# Designing a minibinder against human Hikeshi

The target is human Hikeshi, a protein that carries Hsp70 chaperones into the nucleus during heat stress. The site considered here combines several strands with neighboring loops.

Target sequence: MFGCLVAGRLVQTAAQQVAEDKFVFDLPDYESINHVVVFMLGTIPFPEGMGGSVYFSYPDSNGMPVWQLLGFVTNGKPSAIFKISGLKSGEGSQHPFGAMNIVRTPSVAQIGISVELLDSMAQQTPVGNAAVSSVDSFTQFTQKMLDNFYNFASSFAVSQAQMTPSPSEMFIPANVVLKWYENFQRRLAQNPLFW

Starting design, a helical minibinder of 119 residues: TPYAKAMLLRWKAILYRKQGDLEKAIEKLEEALRLNPKDPYAYLSLGKIYKRKGELEKAKEAFERAIEINPDSPLAWYMLARLYEEEGDTEEALKEYEEAYELDPENEEIKKELERLEK

Backbone model:
């Protein structure tokens, strides 16, 4: 499945499904968001020959959604960071979210993911410079993202005495997430471009 | 999880449908519905496949089942309206488009279809 992460916020892993091949994350208070990370959770890969087109939607002054293509995620590139700070007043793109069950509010933007054929995705052109290229901006975003990921993962920690194994569920010890977080911070401080 | 497996089966059905193997697509959707019997998106996919095969009554039944499971989805009403229009039943198509519009009044695609049929 998919995840959506904004620095300083809880990671979202429960996308709202709006069609058989379309998923949406809500972004409340979107005006304070500069970057979003969209990634695959790794439990459900795309079928071979398919991938995900990633869109950003914000309400215009009349509350009407304006959709913009940010880029792509695939099995070969399962995560991407998108800059959205410059897109909040742009023109809309052609998009596949027309007749969707989308809740609209004046201050809530959305990230849309459309599962599509790779050949169809190759013909699409993302808007502007949505991809992040600045080392300093990326470092700050990555640090806030790691803080949010740690807080999220820690909120699901359970003691071994409380675990009831299920074939459909996996568990990680809480301190594994902390150790990963500390190691990643150390590596990032040594080489901000090691990623 | 059974939910995650049902979703993968639906995505495989989309791939088979695009490859033109409609029978394998149906098989995967029926398999998905055994894992998740109240999946409106599996019924939406079935409806699209039956419409493409020209089996319009089966397509209608599938879209109606999707509406029964989730009546607040403008997509399911919209797809049913498109089916009625293909059958030439413009009056019923308009009714179903109006249901979709009431659920999503800011949807430009639905507005466009309503305006077109009112001519």
């Amino acid at each position: 499945m998919f995840g959506c992460l904004v620095a300083g916020r809880l990671v979202q892993t429960a996308a709202q499904q709006v069609a058989e091949d379309k998923f949406v994350f809500d972004l409340p208070d979107y005006e304070s968001i500069n970057h979003v990370v969209v990634f695959m959770l790794g439990t459900i890969p795309f079928p071979e020959g398919m991938g995900g087109s990633v869109y950003f939607s914000y309400p215009d002054s009349n509350g009407m959604p304006v959709w913009q293509l940010l880029g792509f995620v695939t099995n070969g590139k399962p995560s991407a960071i998108f800059k959205i700070s410059g897109l909040k007043s742009g023109e809309g793109s052609q998009h596949p979210f027309g007749a969707m069950n989308i809740v609209r509010t004046p201050s809530v933007a959305q990230i849309g993911i459309s599962v599509e054929l790779l050949d169809s995705m190759a013909q699409q052109t993302p808007v502007g410079n949505a991809a992040v290229s600045s080392v300093d901006s990326f470092t700050q975003f990555t640090q806030k993202m790691l803080d949010n990921f740690y807080n999220f993962a820690s909120s699901f920690a359970v003691s071994q005495a409380q675990m009831t194994p299920s074939p459909s569920e996996m568990f990680i010890p809480a301190n594994v997430v902390l150790k990963w977080y500390e190691n990643f911070q150390r590596r990032l401080a040594q080489n901000p471009l090691f990623w | 999880t059974p939910y995650a497996k049902a979703m993968l089966l639906r995505w495989k059905a989309i791939l088979y449908r695009k490859q033109g193997d409609l029978e394998k697509a149906i098989e995967k959707l029926e398999e998905a519905l055994r894992l998740n019997p109240k999946d409106p998106y599996a019924y939406l996919s079935l409806g699209k496949i039956y419409k493409r095969k020209g089996e319009l009554e089966k397509a209608k039944e599938a879209f109606e089942r999707a509406i029964e499971i989730n009546p607040d989805s403008p997509l399911a009403w919209y797809m049913l309206a498109r089916l009625y229009e293909e059958e030439g039943d413009t009056e019923e198509a308009l009714k179903e488009y109006e249901e979709a519009y009431e659920l999503d009044p800011e949807n430009e695609e639905i507005k466009k279809e309503l305006e077109r049929l009112e001519k």

All structures and effects on binding described here come from a structure prediction model, not from experiments. Each trial makes substitutions in the template, meaning the best binder so far.

## Helix 1 and its surroundings

Q: Trial 1 makes R10H and I14E in helix 1, Y41F in helix 3, N70L in a loop and E109V in helix 7. The starting design has no reliable placement on the target, so the old contacts are unknown. What happens?

A: The variant fares equally poorly in silico, and the template stays. It also lacks a reliable placement, leaving no contacts to interpret.

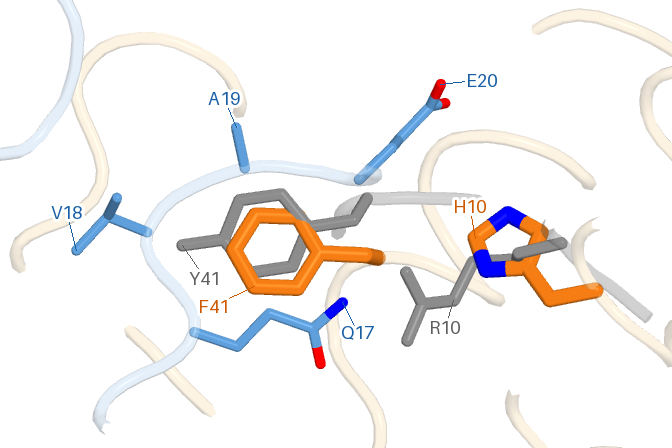
Y41F and R10H near target Gln17, Val18, Ala19 and Glu20, with old side chains gray, new ones orange and target residues blue. Each close-up shows one of several predicted models, with close polar atoms joined by dashes; only those that persist from model to model count as bonds in the text.

Q: Trial 2 makes K12R and Q19R in helix 1, M79R in helix 5, Y97L in helix 6 and D104A in a loop, again with no known old contacts. How does it compare?

A: It is predicted to boost binding greatly and becomes the template. Arg79 forms a salt bridge with target Glu20, Arg12 rests against target Pro47, and Arg19 grazes target Gly49 and Leu117. Leu97 and Ala104 make no lasting contact. Pairing a positive side chain with an acidic one may anchor the binder, although no substitution is tested alone.

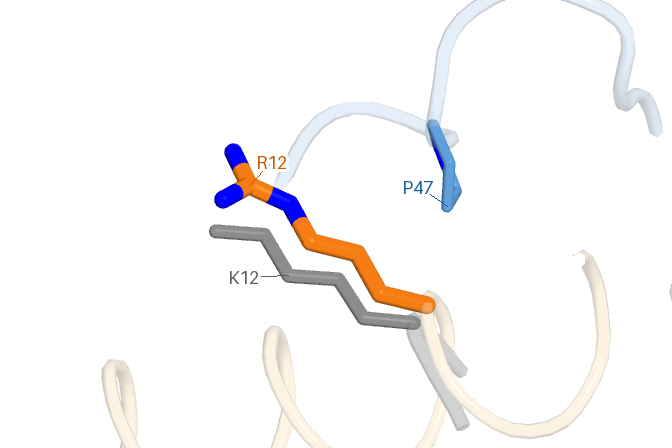
K12R beside target Pro47.

## Around target Glu20 and Asp21

Q: Trial 3 makes I14K, R17Y, P74N and N107M. In helix 1, Ile14 lies against target Glu20, Asp21 and Met50, and Arg17 pairs with target Asp21. Pro74 in helix 5 touches target Asn101, and loop residue Asn107 hydrogen-bonds to the backbone of target Gly98. What is the effect?

A: The set is expected to hurt and is dropped. Lys14 gains salt bridges to target Asp21 and Glu116 but sits near the like charge of target Lys22. Tyr17 loses steady contact, Asn74 still touches target Asn101, and Met107 trades the hydrogen bond for packing against target Ala99 through Asn101. Repulsion and lost polar contacts may outweigh the gains.

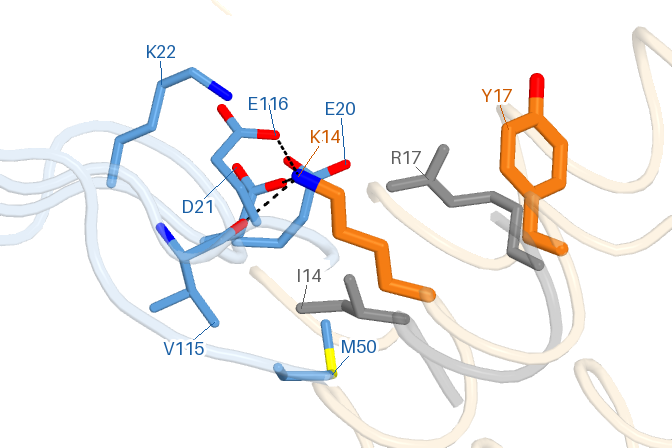
I14K and R17Y with target Glu20, Asp21, Lys22, Met50 and Glu116.

Q: Trial 4 makes K18Q and S45T. Lys18 in helix 1 lies along target Met50 and Leu117, while Ser45 in helix 3 just reaches target Glu20. How does the pair fare?

A: It is predicted to diminish binding sharply, so the template stays. The binder no longer settles into a dependable position. Glutamine lacks lysine's charge and reach, and threonine adds a branch that helices disfavor, so either could contribute.

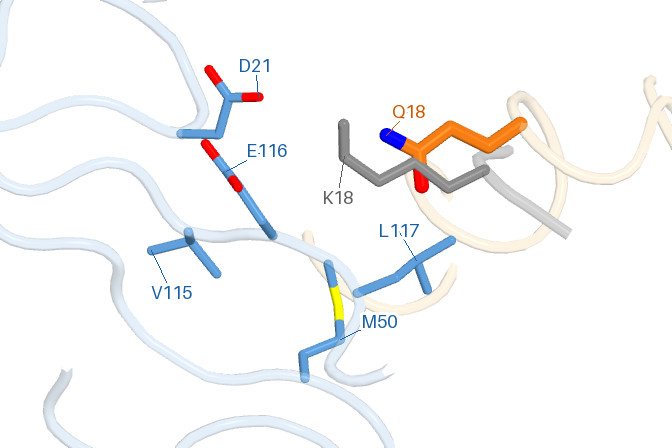
K18Q with target Asp21, Met50, Val115, Glu116 and Leu117.

Q: Trial 5 makes S45N and E86R. Ser45 skims target Glu20, and Glu86 in helix 5 has no steady target partner. What follows?

A: The variant underperforms badly in silico and is discarded. No reliable complex emerges, so contacts cannot explain the loss or assign it to either substitution.

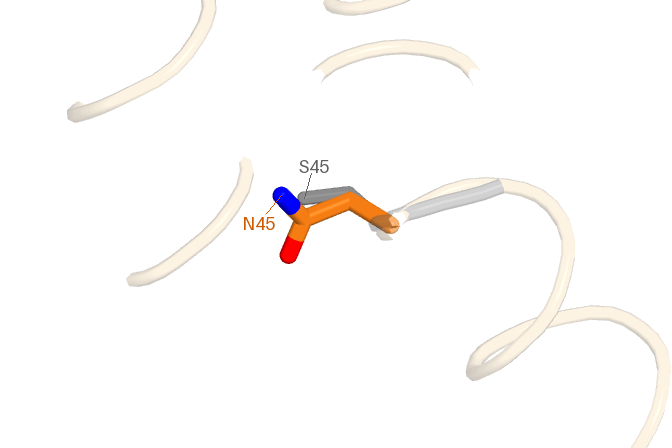
S45N, with the old binder laid onto the new pose and no target residue near enough to draw.

## The target's Ile44–Met50 stretch and acidic pair

Q: Trial 6 makes A4V, K5R, L8F and L15M, all in helix 1. Ala4 and Leu8 touch target Ile44, Leu15 touches target Met50, and Lys5 has no stable contact. What is predicted?

A: This set outperforms the template in silico and replaces it. Met15 spans target Pro47 and Met50, Val4 stays against target Ile44, Phe8 only brushes it, and Arg5 remains free. Binder Ile14 loses contact with target Met50. Flexible methionine may fit this nonpolar patch better than branched leucine, though its contribution is not isolated.

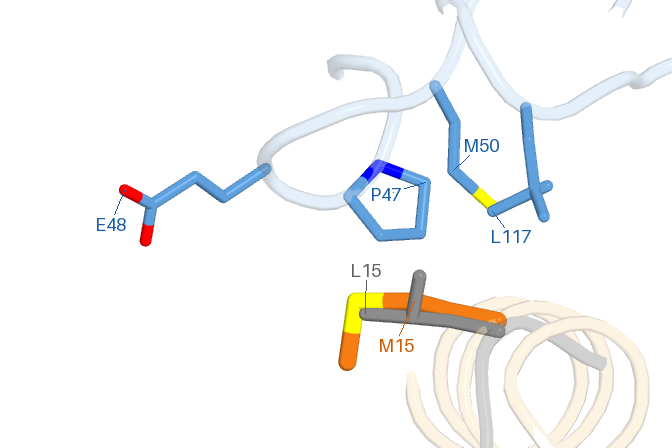
L15M with target Pro47, Glu48, Met50 and Leu117.

Q: Trial 7 makes R10S and S45H. Arg10 lightly touches target Gln17 and Glu20, and Ser45 grazes the latter. Does anything change?

A: Predicted binding is about the same, and the template stays. Ser10 loses contact while His45 leans on target Glu20, and helix 1 gains some nonpolar contacts and sheds others. These shifts may cancel. Position 45 can apparently hold a larger residue, so bulk alone is unlikely to explain trials 4 and 5.

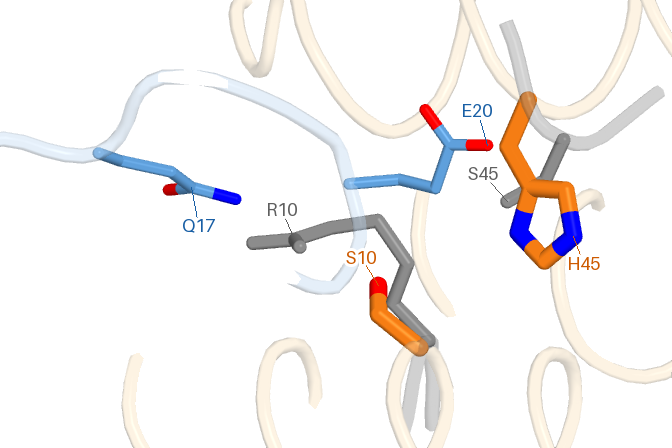
S45H and R10S near target Gln17 and Glu20.

Q: Trial 8 makes F8M, K24E and K53Q. Phe8 brushes target Ile44, while Lys24 in helix 2 and Lys53 in helix 3 have no lasting target contact. What is the result?

A: The variant comes out about level in silico and is not kept. Met8 also only brushes target Ile44, Glu24 and Gln53 stay unengaged, and contacts shuffle along the target's Met100–Arg104 loop. The substituted positions probably contribute little here.

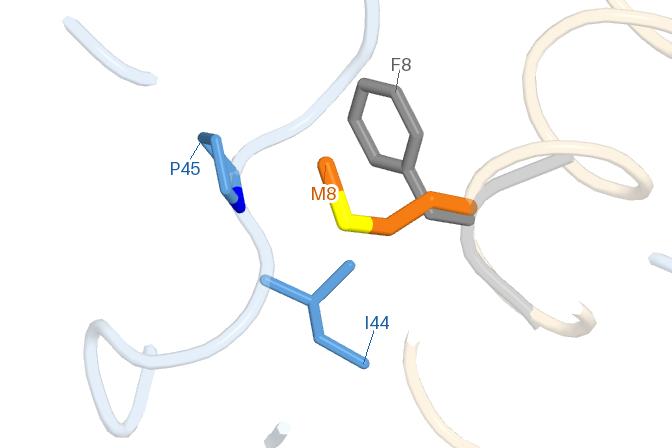
F8M beside target Ile44 and Pro45.

Q: Trial 9 makes M15L, K48R and E85K. Met15 covers target Pro47 and Met50, Lys48 in helix 3 forms a salt bridge with target Glu20, and Glu85 in helix 5 has no steady contact. How does it fare?

A: It is expected to hurt, and the template stands. Arg48 keeps the bridge and Lys85 is unengaged, but Leu15 misses target Pro47. Binder Arg17 loses its bridges to target Glu20 and Asp21, as does binder Lys18 to the latter. These losses plausibly outweigh some new packing elsewhere.

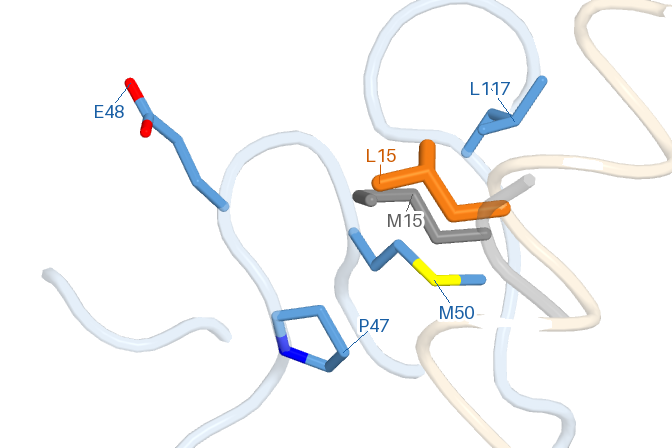
M15L with target Pro47, Glu48, Met50 and Leu117.

Q: Trial 10 combines F8M and K48R, where Phe8 skims target Ile44 and Lys48 pairs with target Glu20. What do they do together?

A: They are predicted to boost binding slightly, giving a new template. Met8 now sits against target Ile44, and Arg48 bridges both target Glu20 and Asp21. Arginine's broad charged group may suit adjacent acids. Neither contact gain appears with the same substitutions in trials 8 and 9, so context seems to matter.

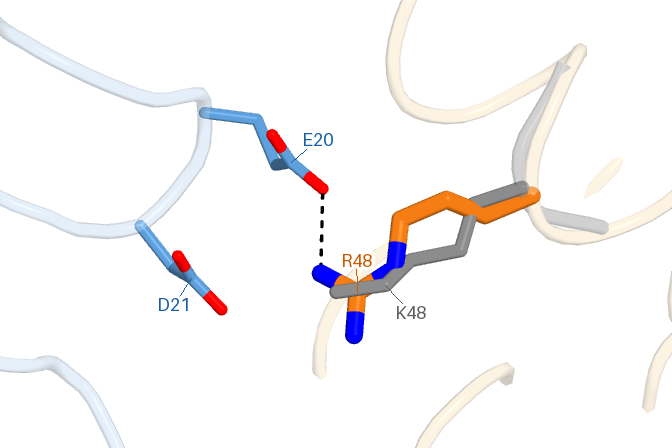
K48R with target Glu20 and Asp21.

## The middle of helix 1 and the interface rim

Q: Trial 11 makes M15L and E108W. Met15 contacts target Pro47 and Met50, and Glu108 in helix 7 rests on target Met64. What happens?

A: The pair underperforms in silico and is dropped. Both positions keep their partners, and Trp108 adds a backbone hydrogen bond with target Asn101. Among other shifts, binder Val4 leaves target Ile44, and binder Asn107 moves its hydrogen bond from target Gly98 to Ala99. The contacts offer no clear explanation.

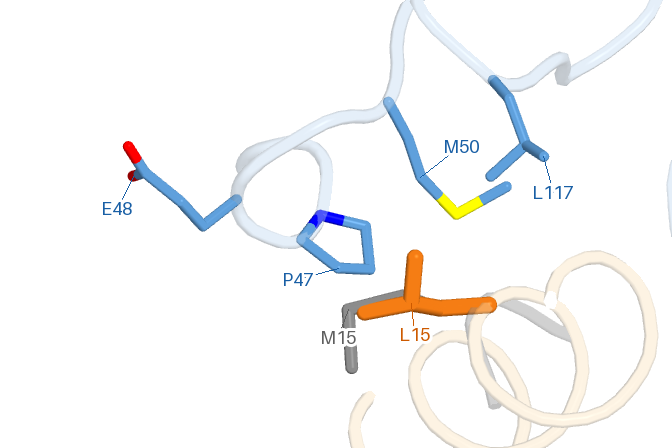
M15L near target Pro47, Glu48, Met50 and Leu117.

Q: Trial 12 makes M15L, S45N and E87M. Met15 lies across target Pro47 and Met50, Ser45 grazes target Glu20, and Glu87 in helix 5 has no regular partner. How does it compare?

A: It is predicted to diminish binding, leaving the template in place. Leu15 retains its partners, Asn45 presses against target Glu20, and Met87 stays free. Despite new contacts elsewhere, binder Arg48 loses its bridge to target Asp21, and binder Lys18 and Arg19 lose packing against target Glu116 and Leu117 respectively, which may explain the decline.

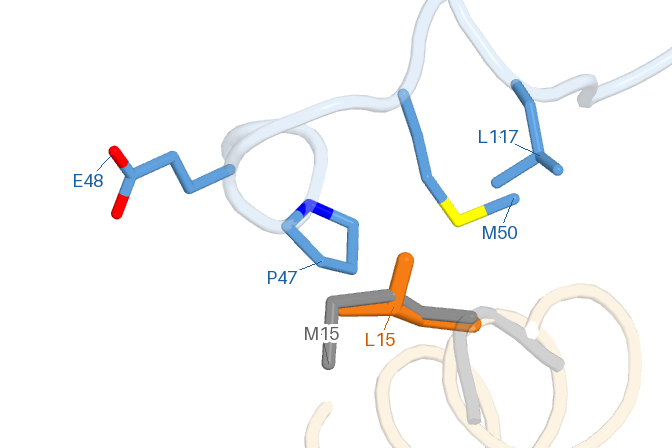
M15L alongside target Pro47, Glu48, Met50 and Leu117.

Q: Trial 13 makes W11Y, I14A and Y41T. Trp11 in helix 1 nestles among target Phe2, Phe23, Phe46, Pro47 and Val115, and Ile14 touches target Glu20 and Asp21. Tyr41 lies on target Gln17, Ala19 and Glu20, hydrogen-bonding to that glutamine's backbone. What is the effect?

A: The set is expected to hurt severely and is rejected. The binder has no dependable placement. All three side chains shrink, probably stripping away central packing, but their separate roles are unresolved.

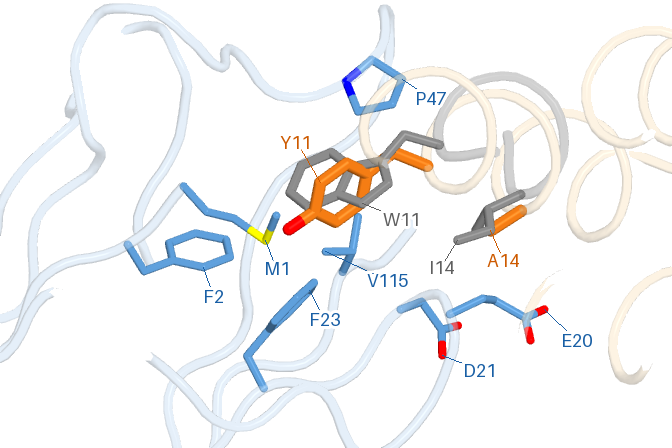
W11Y and I14A with target Phe2, Glu20, Asp21, Phe23, Pro47 and Val115.

Q: Trial 14 makes M15L, S45N and E108W. Met15 meets target Pro47 and Met50, Ser45 skims target Glu20, and Glu108 touches target Met64. What is predicted?

A: The variant underperforms in silico, and the template stays. Trp108 spreads over target Met64, Pro65 and His95, while Asn45 only skims target Glu20. Leu15 misses target Pro47, and binder Arg48 loses its bridge to target Asp21 and nears the positive target Lys22. Extra rim contact apparently fails to offset poorer charge pairing and packing.

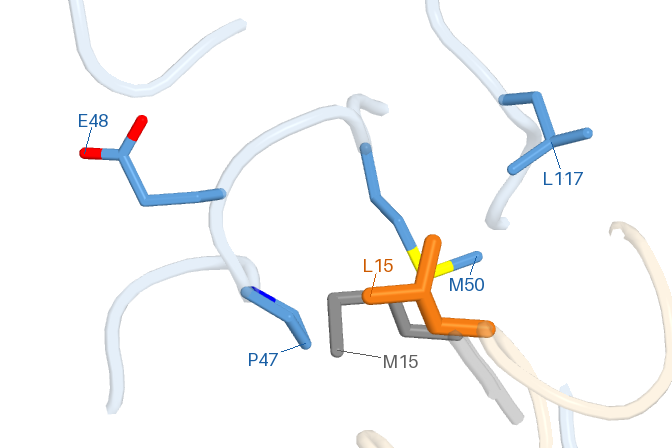
M15L shown with target Pro47, Glu48, Met50 and Leu117.

## The whole interface

The best design comes from trial 10 and accumulates the substitutions of trials 2, 6 and 10. It far outperforms the start in silico, although its interface is predicted with only moderate confidence.

Final sequence: TPYVRAMMLRWRAIMYRKRGDLEKAIEKLEEALRLNPKDPYAYLSLGRIYKRKGELEKAKEAFERAIEINPDSPLAWYRLARLYEEEGDTEEALKELEEAYELAPENEEIKKELERLEK

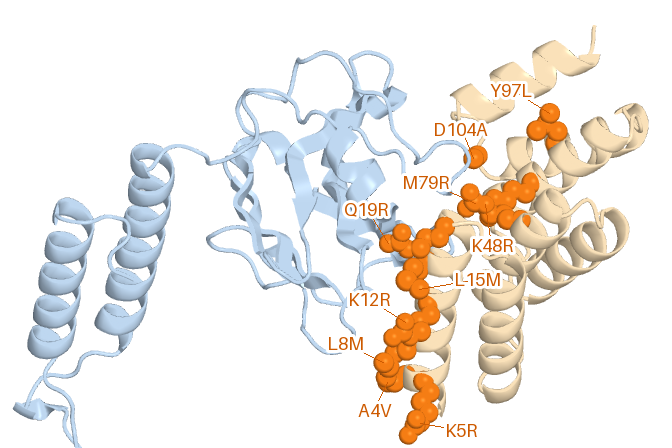
The final complex, with the target pale blue, the binder pale orange and side chains that differ from the start as orange spheres.

The predictions favor a nonpolar face on binder helix 1: a large aromatic Trp11 among the target's phenylalanines, Val4, Met7 and Met8 against target Ile44, and Met15 across target Pro47 and Met50. They also favor positive side chains around target Glu20 and Asp21, supplied by binder Arg17, Lys18, Arg48 and Arg79, with binder Ile14 and Tyr41 packed alongside. Binder Pro74, Leu75, Tyr78 and Ile110 add nonpolar contact with the target's Gly98–Asn101 loop, whose backbone hydrogen-bonds with binder Leu75 and Asn107.

Because substitutions always come in groups, the cautions are inferences. The predictions argue against shrinking binder positions 11, 14 and 41 together, removing the charge at 17 or 18, or placing positive charge near target Lys22. They also disfavor every tested set that returns binder position 15 to leucine or puts asparagine or threonine at 45.